Designing a minibinder against the CLAVATA1 receptor kinase of Perkinsela

The target is the CLAVATA1 receptor kinase from Perkinsela sp. CCAP 1560/4, or possibly one domain of it.

Target sequence: MMFPIFLLAHEHETFGQAHEFQLFLMRKILGARQARHPLHETRLVESDMREDDVCIWRGVQCTKGIVTGIVWKQGIRSISLQTVLYEWFPPSIETIDFERLCTRDYVETRCLPGKLRHFRVVACRLRGPFDMQTLPVLLEMLDIRKNDFSGVVHLDLLPQTIQIINLSGNRFTKALVCNHRLPVALQRAYLTQSDEVMFRCICTDEKTLDARLEVGNRSQ

The site centres on a target helix carrying F21, F24 and L25, with the charged E20 and K28 alongside. Next to it lie a loop containing E87, W88 and P91, the strand residue I66, and the stretch from R110 to L112.

The binder has 67 residues and three helices. Starting sequence: MLKLNLTEEQYKKLRKQMRSDDIDDEDVELLDSLVEEAQENSEDDPDYPSASEVMAVIWEIIMAFDD

All structures and outcomes here are computed, and none has been measured at the bench. Each mutant is built on the best design so far, called the reference, and compared with it. Substitutions always refer to the binder, and the starting design is the first reference.

1. D32->S/A64->E. D32, in binder helix 2, forms a salt bridge with target K28 and rests against target W88, while A64 is a loop residue with no lasting target contact. Predicted affinity falls sharply, and the complex cannot be modelled reliably. Losing the salt bridge is a plausible cause, though the two substitutions cannot be separated.

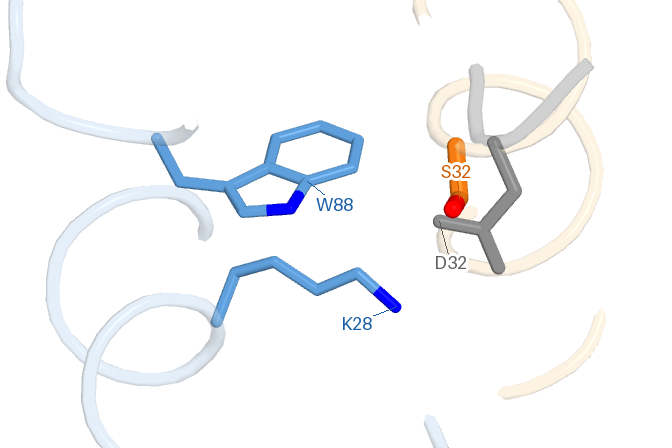
D32->S near target K28 and W88, with the old side chain in gray, the new one in orange and target residues in blue. Here and below, any dashes link polar atoms that lie close in one sampled model; the description keeps to bonds found in a majority of the models.

2. W59->Y. From binder helix 3, W59 spreads across target A18, F21, Q22, I66 and P91. The substitution is predicted to diminish binding, and no dependable binding mode emerges. Tyrosine is still aromatic, but its single ring probably covers less of this broad patch than tryptophan does.

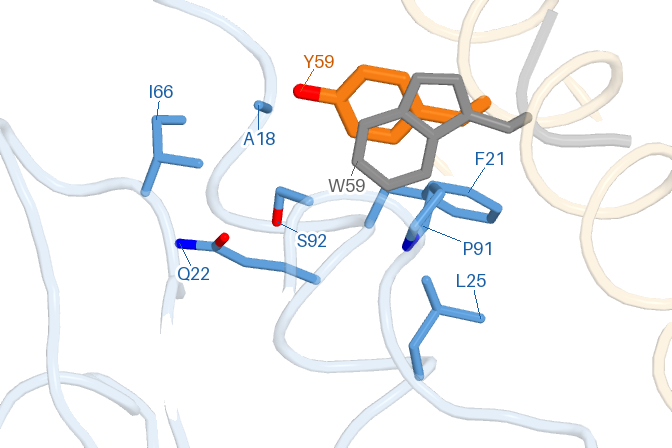
W59->Y among target A18, F21, Q22, L25, I66, P91 and S92.

3. S50->P. S50, in the loop before binder helix 3, lies against target R110 and hydrogen-bonds to its backbone. Predicted affinity falls, and the binder's placement becomes uncertain. Proline has neither a hydroxyl nor a backbone NH to donate, so it likely gives up that bond, and it may also distort the loop.

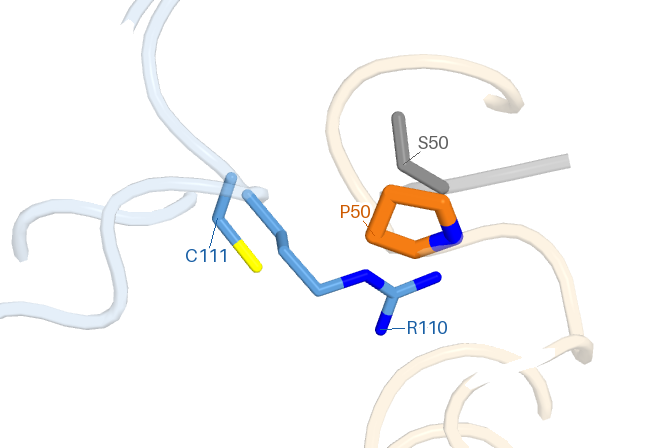
S50->P beside target R110 and C111.

4. M55->E. M55, in binder helix 3, sits against target L25 and W88. This mutant is predicted to diminish binding greatly and yields no trustworthy complex. The likely cost is burying a carboxylate between two hydrophobic side chains, where it sheds water without gaining a countercharge.

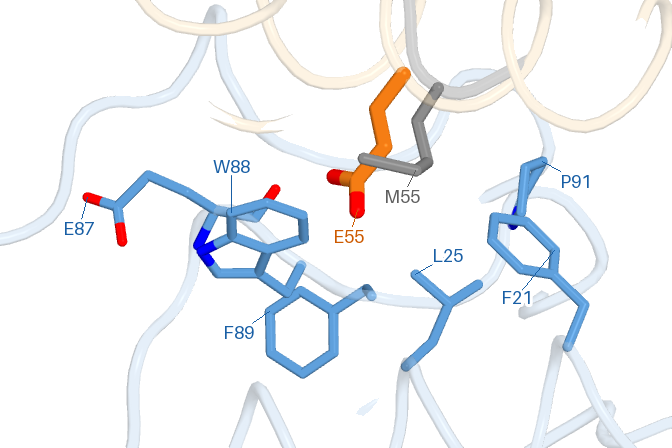
M55->E with target L25, W88 and their neighbours.

5. W59->L. Leucine replaces the tryptophan that spans target A18, F21, Q22, I66 and P91. Predicted affinity falls steeply, further than with tyrosine, and the binding mode is again unresolved. Together the two mutants suggest that hydrophobicity alone is not enough here and that a large, flat ring matters.

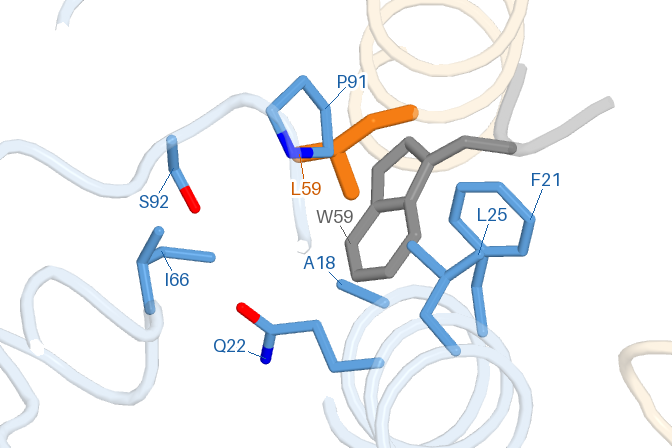
W59->L with target A18, F21, Q22, L25, I66, P91 and S92.

6. D21->S/D24->V. Both aspartates are in the loop between binder helices 1 and 2, with D21 close to the like charge of target E20 and D24 only grazing target A35. The pair is predicted to diminish binding, leaving no reliable model of the complex. Any relief from repulsion apparently fails to pay off, and the contacts do not show which substitution is responsible.

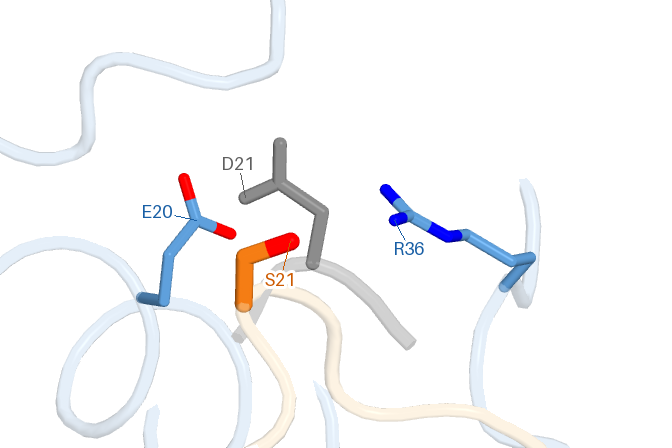
D21->S near target E20 and R36.

7. S42->R. S42, in binder helix 2, makes only glancing contact with target R110. Predicted affinity falls a long way, and the binder finds no convincing position. A long, positive side chain may crowd and repel the target's arginine.

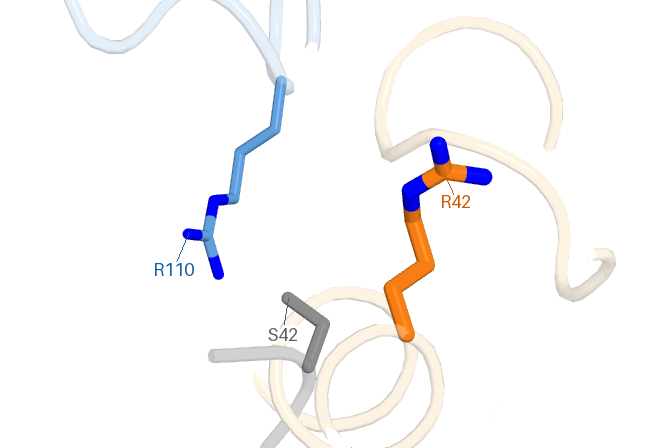
S42->R next to target R110.

8. D21->W. This time the binder aspartate near target E20 is changed alone, to a bulky aromatic. Predicted affinity falls, with no well-defined complex. Neither mutant that removes this charge helps, so D21 may support the loop's shape in a way that its target contacts do not reveal.

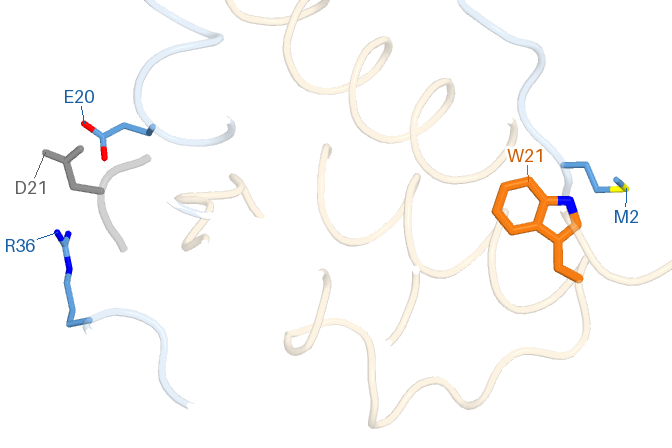
D21->W with target M2, E20 and R36.

9. D24->M. Binder loop residue D24 just brushes target A35. The substitution is predicted to diminish binding severely, and the docking becomes unreliable. So faint a contact does not explain the loss. Since valine also appears in a poorer mutant, this exposed position may prefer a polar side chain.

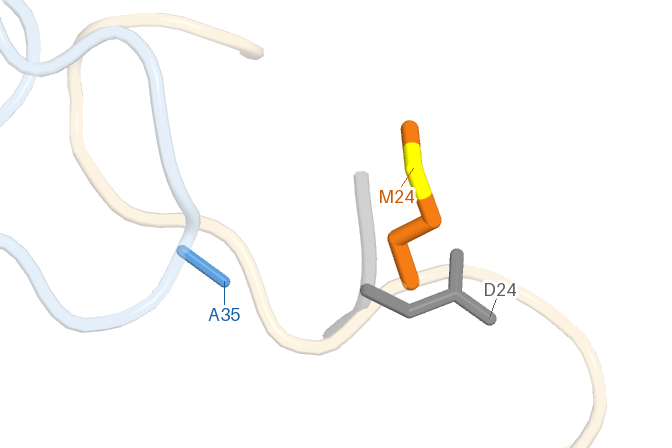
D24->M near target A35.

10. M55->D. Aspartate takes the place of the methionine that meets target L25 and W88. As with glutamate, predicted affinity falls sharply and no credible binding mode remains. Two acids of different length fare alike, which points to charge in a hydrophobic pocket as the problem.

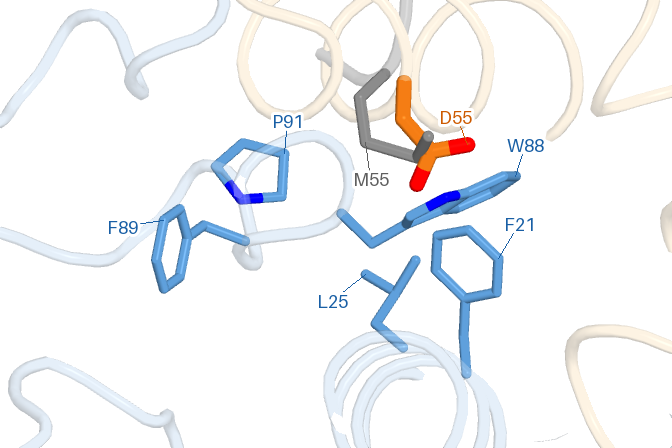
M55->D among target F21, L25, W88, F89 and P91.

11. L4->F. L4 is in a loop near the binder's N terminus and has no persistent contact with the target. The change is predicted to diminish binding, and the complex is left uncertain. Interface contacts offer no explanation, though the larger ring might disturb the binder's own packing.

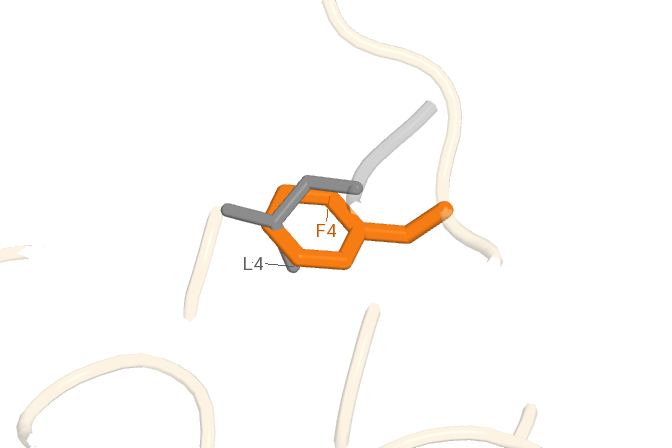
L4->F, with no target residue near enough to be drawn.

12. Y11->F/M55->L. Y11, in binder helix 1, makes no regular target contact, and M55 lies against target L25 and W88. Predicted affinity rises, and this mutant becomes the reference. F11 stays off the target, while L55 keeps both of methionine's partners. The binder shifts, gaining a salt bridge from its E53 to target R110 and losing the contact of its M63 with target A18. Leucine likely suits the hydrophobic pocket that disfavors both acids, but F11 could act through the binder's fold, so neither substitution can be credited alone.

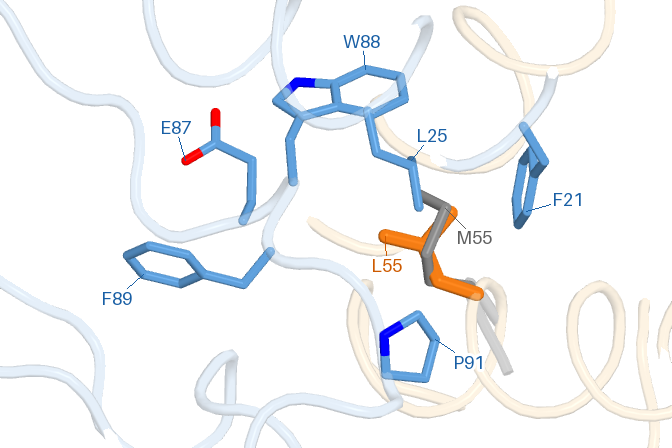
M55->L with target L25, W88 and the surrounding residues.

13. D32->K/L55->E. In the new reference, binder D32 pairs with target K28, and binder L55 contacts target L25 and W88. This combination is predicted to diminish binding greatly, and it gives no dependable complex. K32 would face a like charge, and E55 would put an acid in the hydrophobic pocket. Glutamate alone was already very damaging in mutant 4, so the lysine's share is unknown.

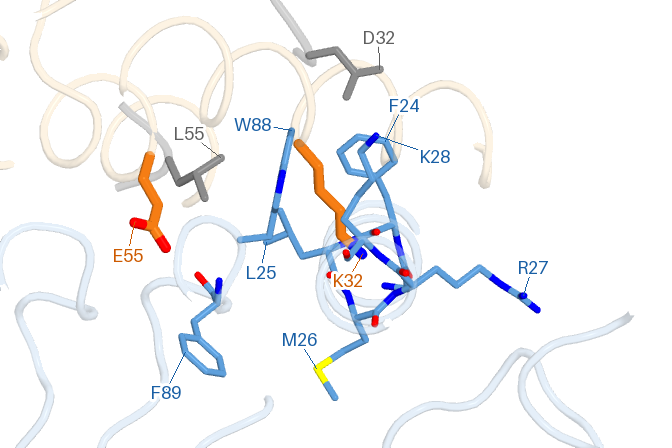
L55->E and D32->K with target F24, L25, K28, W88 and nearby residues.

14. V35->L. V35, in binder helix 2, nestles against target E87 and W88. Predicted affinity falls steeply, and the binder can no longer be placed with confidence. Leucine is only one carbon larger, which suggests that there is little spare room against this target loop.

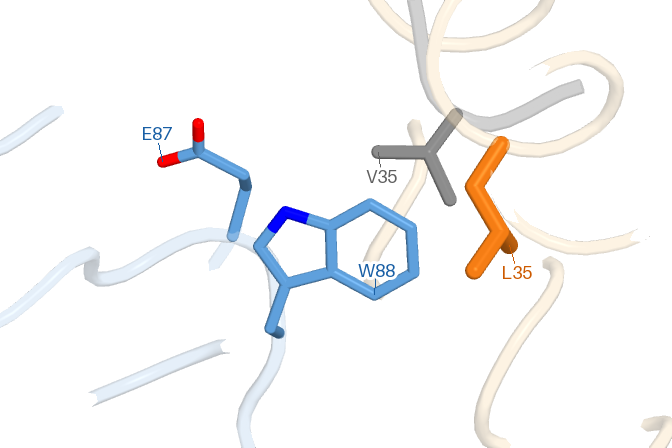
V35->L beside target E87 and W88.

15. M18->N. In the reference, M18 of binder helix 1 only skims target Q17 and F21. The substitution is predicted to boost binding and is carried into the new reference. N18 keeps just a light touch on target Q17. Elsewhere, binder W59 gains contact with target L25, and binder M63 returns to target A18. A smaller, polar residue at this edge may let helix 3 settle more closely.

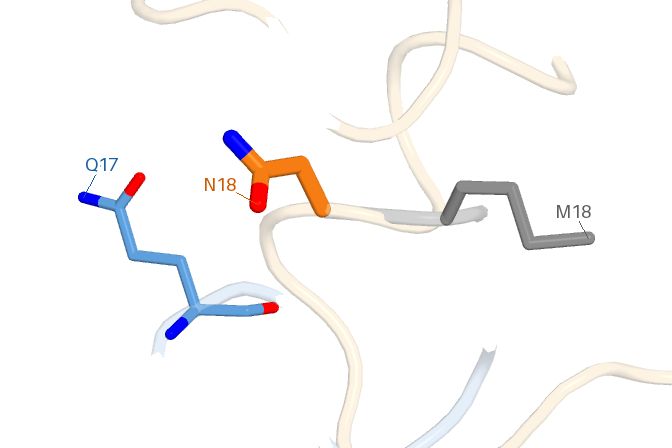
M18->N near target Q17.

16. D32->E. Binder D32 is salt-bridged to target K28. With glutamate, predicted affinity rises, and this mutant takes over as the reference. E32 keeps the bridge and also lies against target W88, while binder D22 no longer sits close to the like charge of target E20. The extra methylene probably lets one side chain serve both the lysine and the tryptophan. The poorer mutants carrying serine or lysine here fit a preference for an acid, though each had a second substitution.

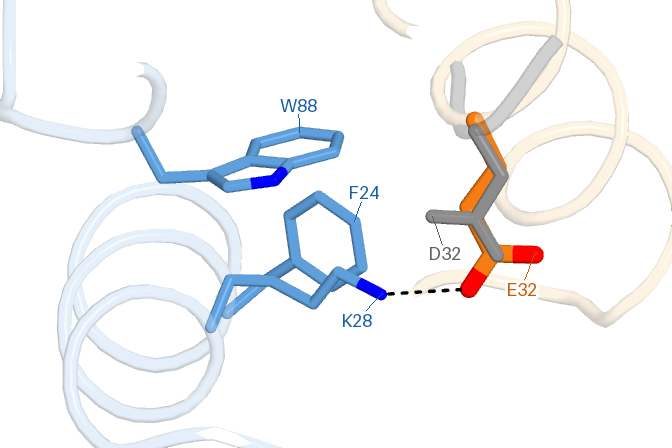
D32->E with target F24, K28 and W88.

17. V35->M. In the current reference, binder V35 contacts target W88. Methionine is predicted to diminish binding, so the reference stands. M35 reaches both target E87 and W88, and binder L31 and L55 pick up target W88 and P91, respectively. However, binder I58 loses target F21, and binder D22 is again near target E20. As with leucine, a larger side chain seems to displace the binder, with flexible methionine perhaps easier to accommodate.

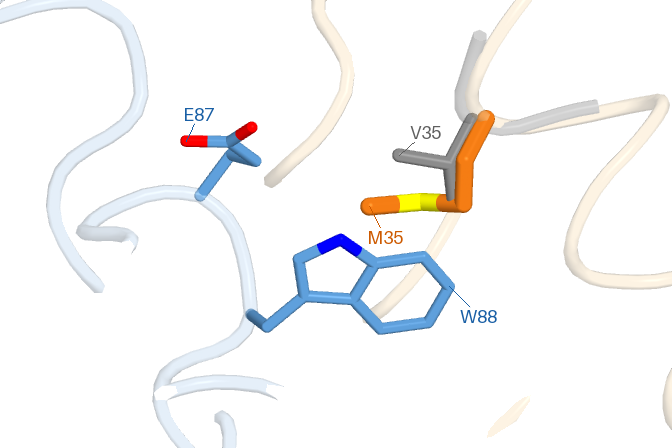
V35->M beside target E87 and W88.

The best design overall is mutant 16, which carries Y11->F/M18->N/D32->E/M55->L. Its predicted affinity is far above that of the starting design, and its interface is modelled with confidence.

Final sequence: MLKLNLTEEQFKKLRKQNRSDDIDDEDVELLESLVEEAQENSEDDPDYPSASEVLAVIWEIIMAFDD

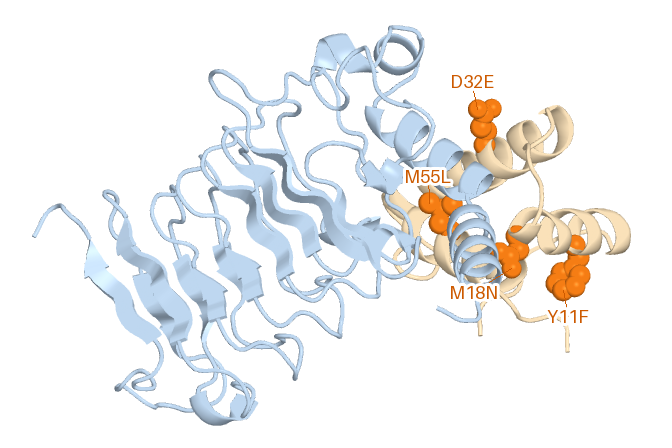
The whole final complex, with the target in pale blue, the binder in pale orange and the side chains that differ from the start as orange spheres.

Against this target, the predictions favor a hydrophobic core with polar contacts around it. Binder helix 3 supplies much of that core: a tryptophan at 59 covers target F21, Q22, L25, I66, P91 and S92, and an uncharged, hydrophobic residue at 55, leucine in the best design, meets target L25 and W88. Binder I23, V28, L31, I58 and I62 complete the cover over target F21 and F24, although none of them was varied.

Around the core, the models favor glutamate at binder position 32 for target K28 and W88, a compact valine at 35, and a small, polar asparagine at 18, which hydrogen-bonds to the backbone of target A18 in the final model. Binder S50 and S52 hydrogen-bond to the target backbone at R110, and S52 also at L112, while the backbone of binder S42, D45, P46 and Y48 engages target R110.

The changes to avoid, on these predictions, are an acid at binder position 55, a smaller side chain at 59, a larger one at 35, proline at 50 and arginine at 42. Binder L4, D21 and D24 are also best left in place, even though their target contacts are absent, faint or seemingly unfavorable.